A threonine on one strand of the target, a C-type lysozyme inhibitor domain-containing protein from Gammaproteobacteria, served as both a packing surface and a hydrogen-bond partner for the starting design, an 87-residue minibinder. The rest of the site combined hydrophobic strand residues with loops of mixed polarity.

Target sequence: MKHAKLFLLGAGALTLLSGCELGAGKLGVTGGDSVTYLCEQNKKVQVRYFSLSDDSLNFIKLALPDGKDYTLPQAVSASGARYTDDHEVVWWNKGKEGFVEMRDQEGEWQSLYNACKEQ

Starting binder sequence: QNFEDFEFDEEGMSPSSQAFARAIAAAYRQGNLEAVRQLLGFLDEDELEQIASRMPESVARQVARYLRREDPRLARAFLRARRAGRQ

The two are predicted to dock like this:
């Protein structure tokens, strides 16, 4: 293997390479790297980004500071990437930025985690 | 092994459940039970109930058989959710 996945380095860090090598011809879930965002009021949000290997479904796991965890498919968006259940929560991401909106009991969307920036 | 050509009845499903249901049915029709297992593992309890309860009996038996071998905890959750959603 010419680049044997060892980018390497000796410290192993990591490497293994291992990478997201998909089985040839197999459909599977890929991704899962966690991204931490620092939002206003020193709040933190964690997002793990997943895809089916043919890109037919993109989705996330959103972890909020209050311990709630959501799995949200990507929805249509005019700008950036919008992940939502179309009922309770939205994660919006563009570049290294994002925000969380959540619907309150009266049905009004509230921006609860604002101006989030990738750490 | 035969893989039925079925689609979920999406009426009454949440939009999130509909998105996963379409992906699961497509994976199943391709004979890819491992992709079905992976997708089912991401569902919350309500989504799993909506999806598992709407599978045809023959499909659910094949899926459950695969899950019992590959992911026994998910197999139990799948069967519980299917029972709960079918009453």

In binder helix 1, Phe20 rested on target Leu57, Phe59 and that threonine, Thr71. In helix 2, Leu39 met target Val29 and Leu52. Binding was never measured, and all structures and outcomes described here were computed predictions. Each design made one replacement in the parent sequence, meaning the best-ranked sequence up to that point.

## Design 1: A35L

Binder Ala35, in helix 2, only grazed target Leu27. The predicted effect of A35L on binding was about neutral, and the parent sequence was retained. Leucine lay against target Leu27 and Gly28, but binder Gln38 lost its packing and hydrogen bond with target Val29, and binder Leu39 left target Leu52. The gains and losses may have cancelled.

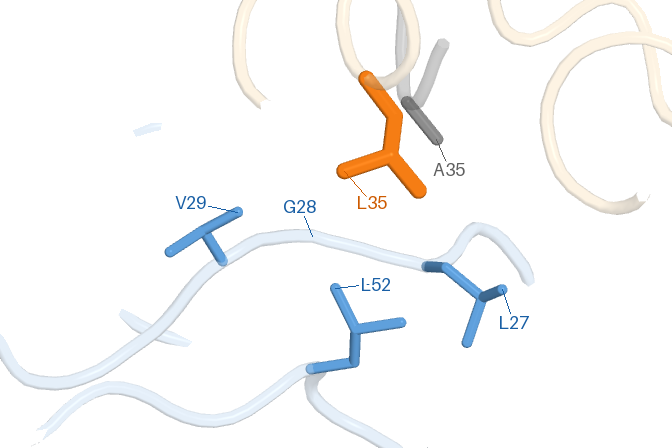
A35L is shown with the old side chain in gray, the new one in orange, and target Leu27, Gly28, Val29 and Leu52 in blue. Here and below, any dashes link polar atoms that lie close in one sampled model; the text goes by what most predictions agree on, which may be fewer bonds.

## Design 2: A23L

Binder Ala23, in helix 1, made glancing contact with target Leu52 and Leu57. The computed effect of A23L was strongly unfavorable for binding, and it was dropped. The variant could not be placed on the target with confidence, so there were no contacts to interpret. Possibly the gap was too narrow for a branched side chain.

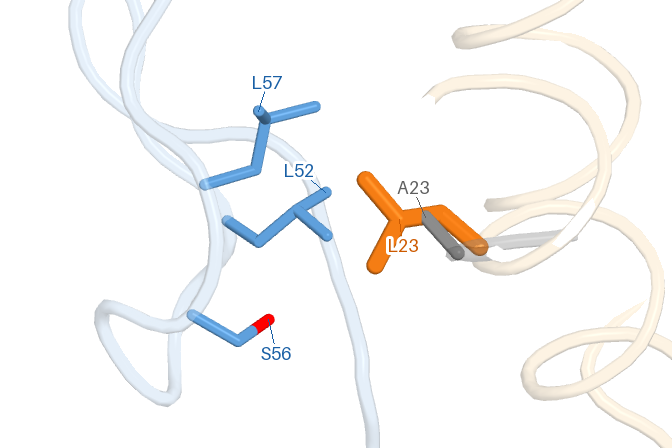
A23L is shown beside target Leu52, Ser56 and Leu57.

## Design 3: F42H

Binder Phe42, in helix 2, sat among target Val29, Phe50, Phe59 and Lys61, with its backbone hydrogen-bonded to Thr71. F42H rendered the binder neither more nor less potent in the prediction and was not adopted. Histidine lost Val29, kept the other contacts, and added a bond from its backbone to Lys61. A flat ring, even a polar one, apparently did much the same job.

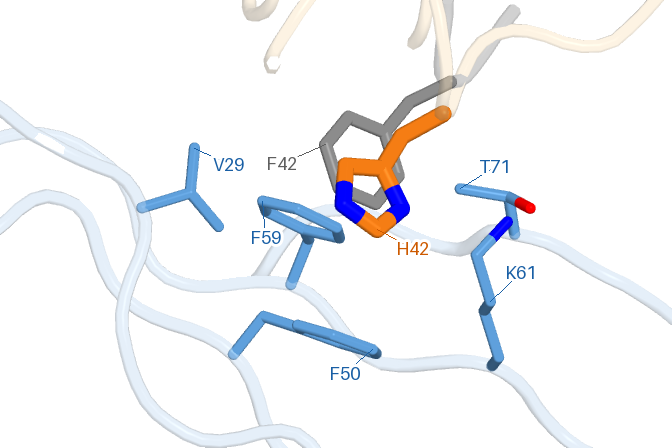
F42H is shown among target Val29, Phe50, Phe59, Lys61 and Thr71.

## Design 4: N32D

Asn32, in a binder loop, hydrogen-bonded to the backbone of target Leu27. The N32D variant's predicted affinity sank below that of the parent sequence, so asparagine stayed. Aspartate still bonded to Leu27 and also leaned on target Lys26, leaving the decline unexplained by contacts. A neutral amide may be cheaper to shield from water here than a carboxylate.

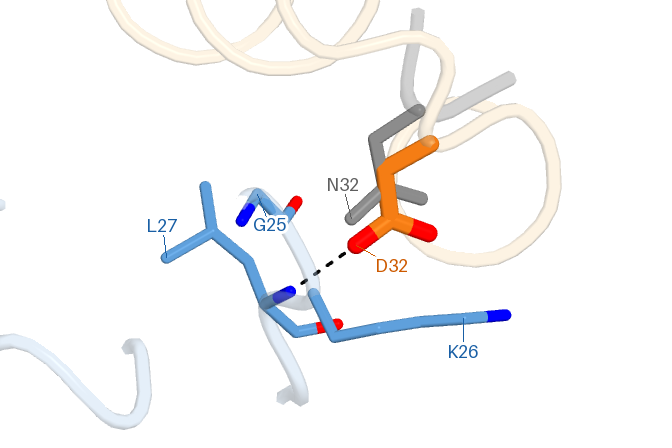
N32D is shown next to target Gly25, Lys26 and Leu27.

## Design 5: A19K

Binder Ala19, in helix 1, rested on target Pro73. When A19K was put into the binder, modelled affinity rose sharply, and this design became the parent sequence. Lysine kept the proline contact and hydrogen-bonded to the backbone of target Gln74. Its long hydrocarbon stem probably let it lie along the proline ring while delivering an amino group to a carbonyl beyond.

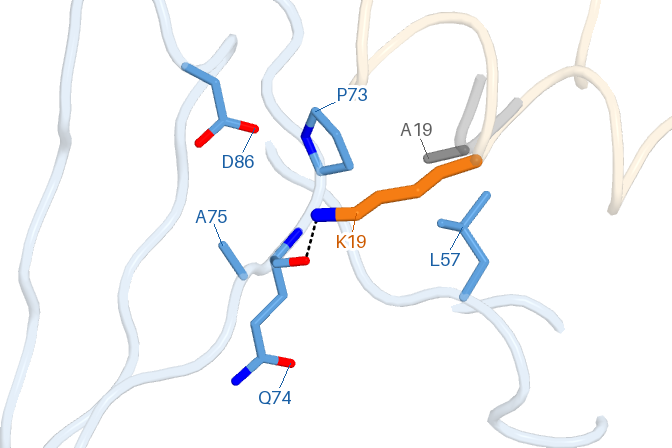
A19K is shown with target Leu57, Pro73, Gln74, Ala75 and Asp86.

## Design 6: D44V

Asp44, in a binder loop, had no consistent contact with the target at this stage. Introducing D44V lowered the expected affinity, and aspartate was kept. Valine merely brushed target Asp69 and Thr71, which did not explain the loss. Aspartate may have supported a loop shape that the β-branched, nonpolar valine disfavored.

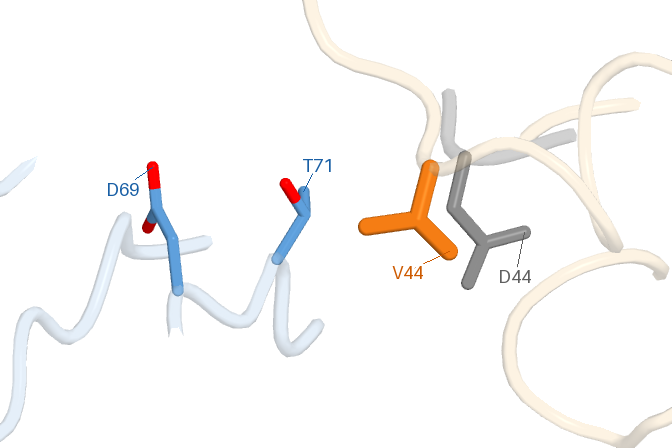
D44V is shown near target Asp69 and Thr71.

## Design 7: Q38M

Binder Gln38, in helix 2, lay against target Val29 and hydrogen-bonded to its backbone. Q38M had a very unfavorable predicted effect on binding and was set aside. Methionine touched target Gly28 and Val29, but the hydrogen bond disappeared, as did the contact between binder Leu39 and Val29. In this parent sequence, the amide probably helped hold helix 2 against the target loop.

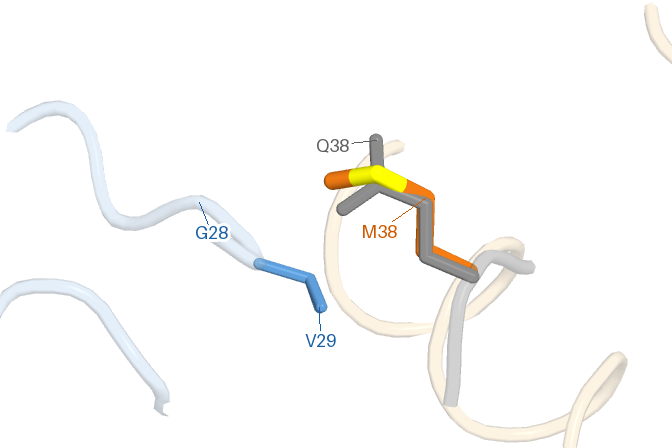
Q38M is shown beside target Gly28 and Val29.

## Design 8: A35L

A35L was tried again, now with Lys19 in the binder and Ala35 still just skimming target Leu27. The computed effect was favorable for binding, and Leu35 joined Lys19 in the parent sequence.

This time leucine reached target Leu52 as well as Leu27 and Gly28. Binder Leu39 shifted from target Val29 to Phe59, and binder Gln38 lost its packing and hydrogen bond with Val29. New hydrogen bonds linked the backbone of binder Phe42 to target Lys61, and binder Asp44 to target Thr71. Only Lys19 distinguished this design from design 1, so it may have settled the binder into a position where Leu35 could bridge the target's leucines.

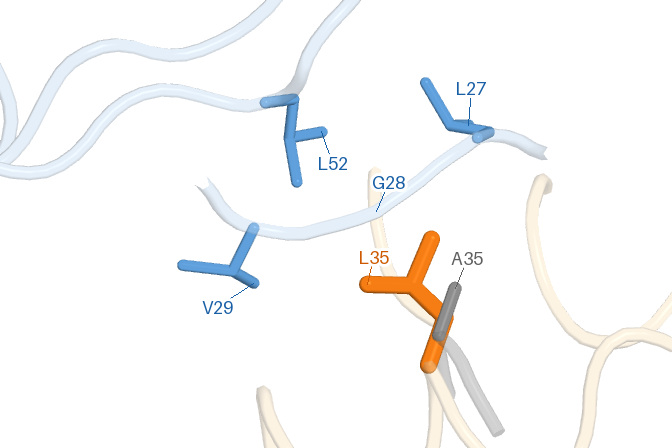
A35L is shown with target Leu27, Gly28, Val29 and Leu52.

## Design 9: L35H

Binder Leu35 now spanned target Leu27, Gly28 and Leu52. L35H was predicted to render the binder far less potent, so leucine remained. Histidine kept only Gly28, while binder Asn32 lost its bond to target Leu27 and binder Leu39 came away from target Phe59. A rigid, polar ring seemed a poor match for this aliphatic patch.

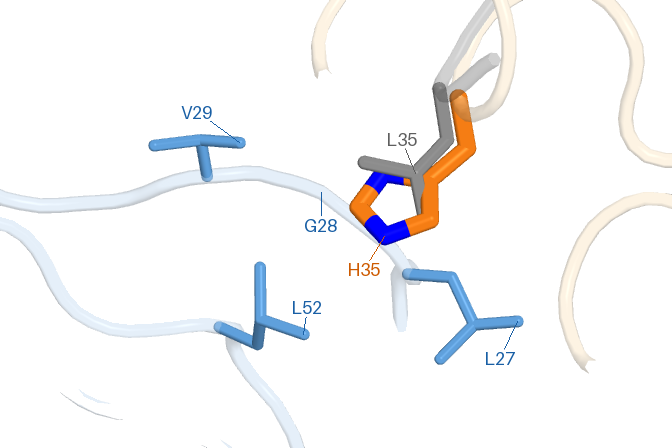
L35H is shown among target Leu27, Gly28, Val29 and Leu52.

## Design 10: K19S

Binder Lys19, in helix 1, lay on target Pro73 and bonded to the backbone of Gln74. The K19S variant's modelled affinity fell far below that of the parent sequence, and lysine was retained. Serine still touched Pro73 but made no bond to Gln74, and binder Asp44 lost a hydrogen bond to target Thr71. Like alanine, serine was probably too short, suggesting that polarity helped only with enough reach.

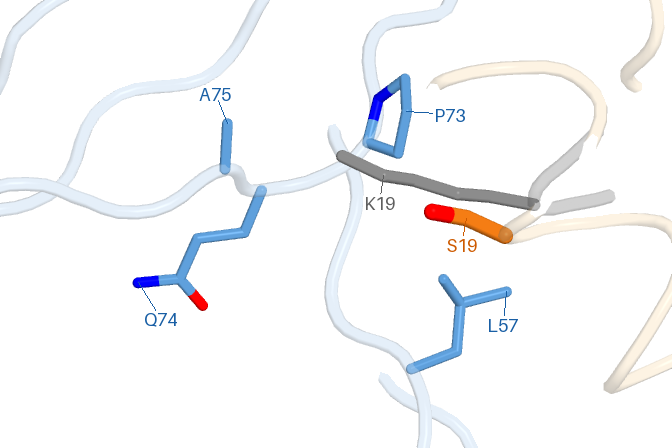
K19S is shown with target Leu57, Pro73, Gln74 and Ala75.

## Design 11: D44Y

The binder's loop residue Asp44 by now nestled against target Tyr70 and Thr71, hydrogen-bonding to the threonine's backbone and side chain. With D44Y in the binder, predicted affinity fell steeply, and the replacement was discarded. Tyrosine touched Tyr70 and bonded to the backbones of target Asp69 and Thr71, but lost the bond to the threonine's hydroxyl. Binder Leu39 also left target Phe59, and binder Phe42 lost its bond to target Lys61. Together with D44V, this suggested a need for a compact, polar residue.

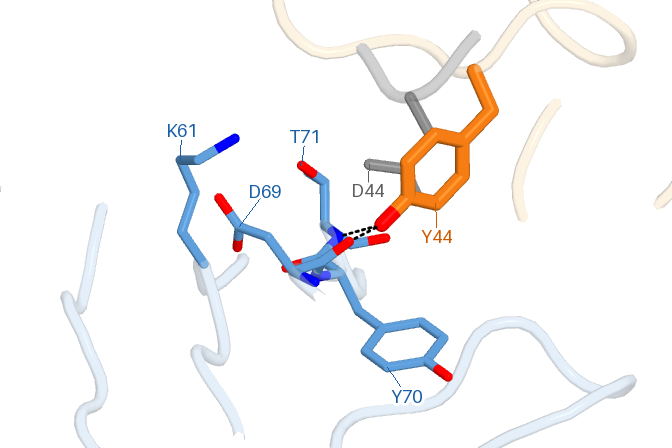
D44Y is shown beside target Lys61, Asp69, Tyr70 and Thr71.

## Design 12: E47Q

Binder Glu47, in helix 3, scarcely reached target Thr71. Introducing E47Q raised the computed affinity, and it was carried forward with Lys19 and Leu35. Glutamine hydrogen-bonded to the backbone of Thr71. An amide can donate such a bond where a carboxylate cannot, but removing a negative charge near binder Asp44 could also have accounted for the gain.

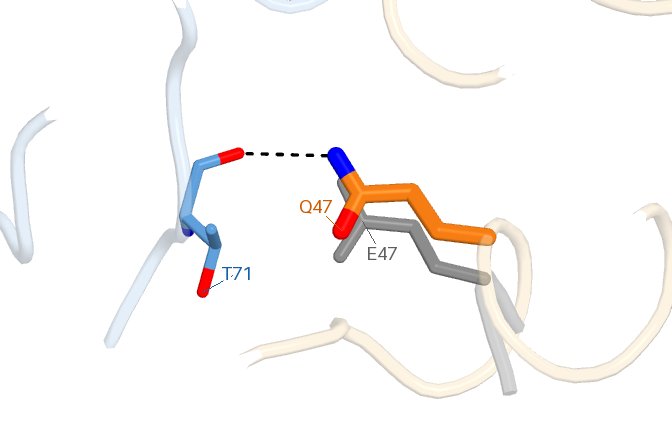
E47Q is shown next to target Thr71.

## Design 13: N32W

The binder's loop residue Asn32 still bonded to the backbone of target Leu27. The predicted effect of N32W on binding was unfavorable, and the parent sequence stood. Tryptophan lay across target Lys26 and Leu27 without the hydrogen bond. Since aspartate had kept the bond and also fared worse, the preference was probably for a small, neutral bonding group.

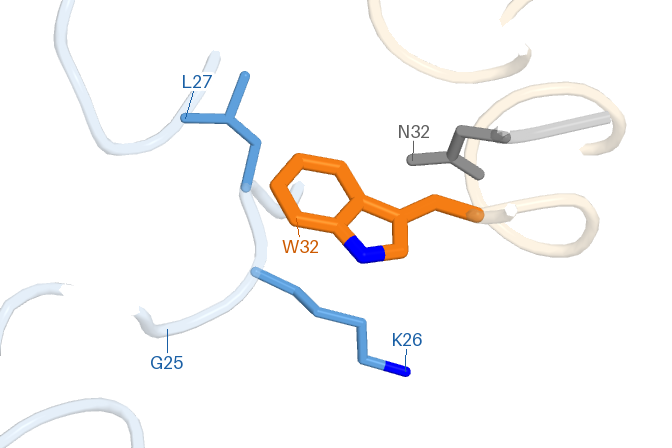
N32W is shown with target Gly25, Lys26 and Leu27.

## Design 14: Q38M

Q38M was repeated in a parent sequence where binder Gln38, in helix 2, only brushed target Val29. Its modelled effect was roughly neutral for binding, and glutamine stayed. Methionine settled against Val29. Unlike in design 7, glutamine had no hydrogen bond to the target to give up, which probably explained the tolerance.

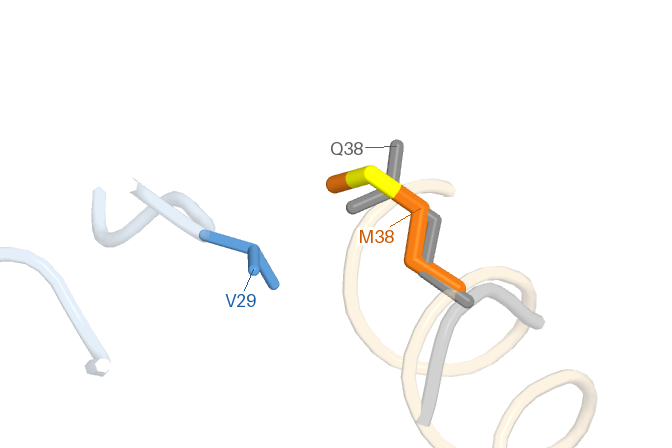
Q38M is shown beside target Val29.

## Design 15: L43Y

Leu43, in a binder loop, had only marginal contact with target Thr71. L43Y rendered the binder much less potent in the prediction and was not kept. Tyrosine found no lasting partner on the target. Binder Ser16 gained hydrogen bonds to target Thr84, Asp85 and Asp86, but binder Lys19 slipped off target Pro73, and binder Asp44 lost its contact with target Tyr70 and its bond to the Thr71 backbone. Leucine may therefore have mattered mainly by positioning other binder residues.

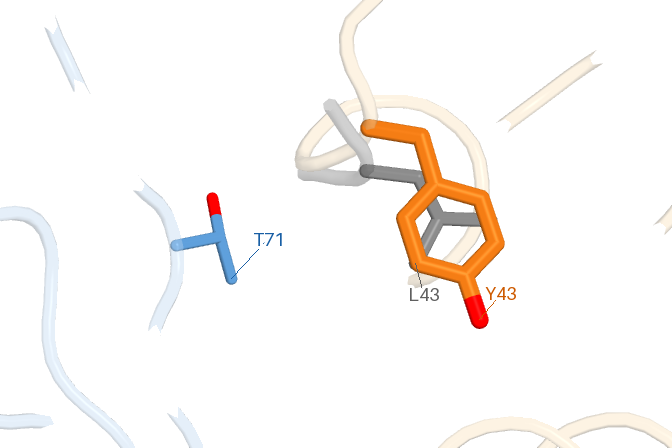
L43Y is shown near target Thr71.

## Design 16: Q47T

Binder Gln47, in helix 3, bonded to the backbone of target Thr71. The Q47T variant's expected affinity stayed about level with that of the parent sequence, which was retained. Threonine made no persistent target contact, and binder Phe42 lost its bond to target Lys61, while binder Ser16 gained bonds to target Asp85 and Asp86. Either these compensated, or the benefit of E47Q came largely from removing the charge.

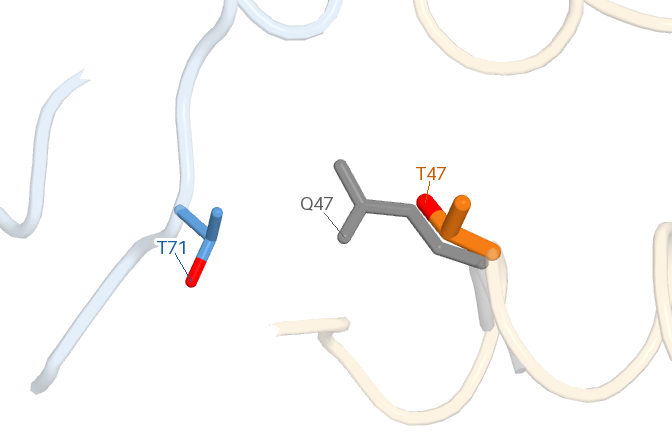
Q47T is shown with target Thr71.

## The resulting binder

The best sequence overall was design 12, combining A19K, A35L and E47Q. Its predicted binding ranked far above that of the starting design, and its interface was modelled with confidence.

Final binder sequence: QNFEDFEFDEEGMSPSSQKFARAIAAAYRQGNLELVRQLLGFLDEDQLEQIASRMPESVARQVARYLRREDPRLARAFLRARRAGRQ

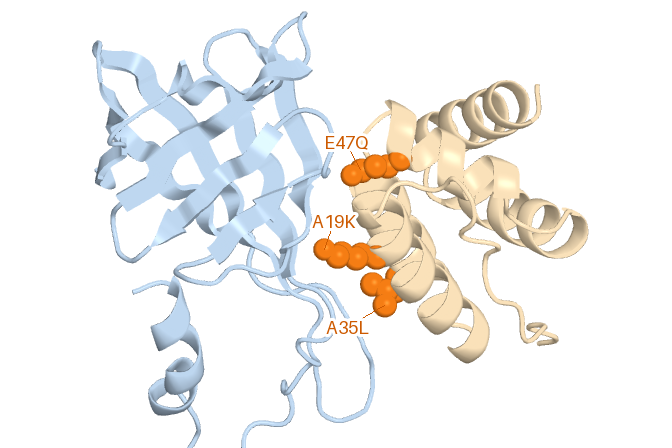
The final complex is shown with the target in pale blue, the binder in pale orange, and the side chains changed by A19K, A35L and E47Q as orange spheres.

## What the predictions favored

The predictions favored a hydrophobic center, with binder Phe20 on target Leu57, Phe59, Thr71 and Pro73, a flat ring at binder position 42 against target Phe50 and Phe59, and, once Lys19 was present, binder Leu35 between target Leu27 and Leu52. Binder Pro15 and Ser16 added contacts around target Asp85 and Asp86, although neither they nor Phe20 were varied.

Around that center, the preferred side chains bonded to the target's backbone: a long lysine at binder position 19 to Gln74, a neutral asparagine at 32 to Leu27, and a compact aspartate at 44 to Thr71. Binder position 47 did better uncharged, and glutamine at 38 outperformed methionine only where it bonded to target Val29.

The predictions argued against short side chains at binder position 19, leucine at 23, aspartate or tryptophan at 32, histidine at 35, tyrosine at 43, and valine or tyrosine at 44. Positions 23 and 43 hardly touched the target, yet adding bulk at either carried a large predicted cost.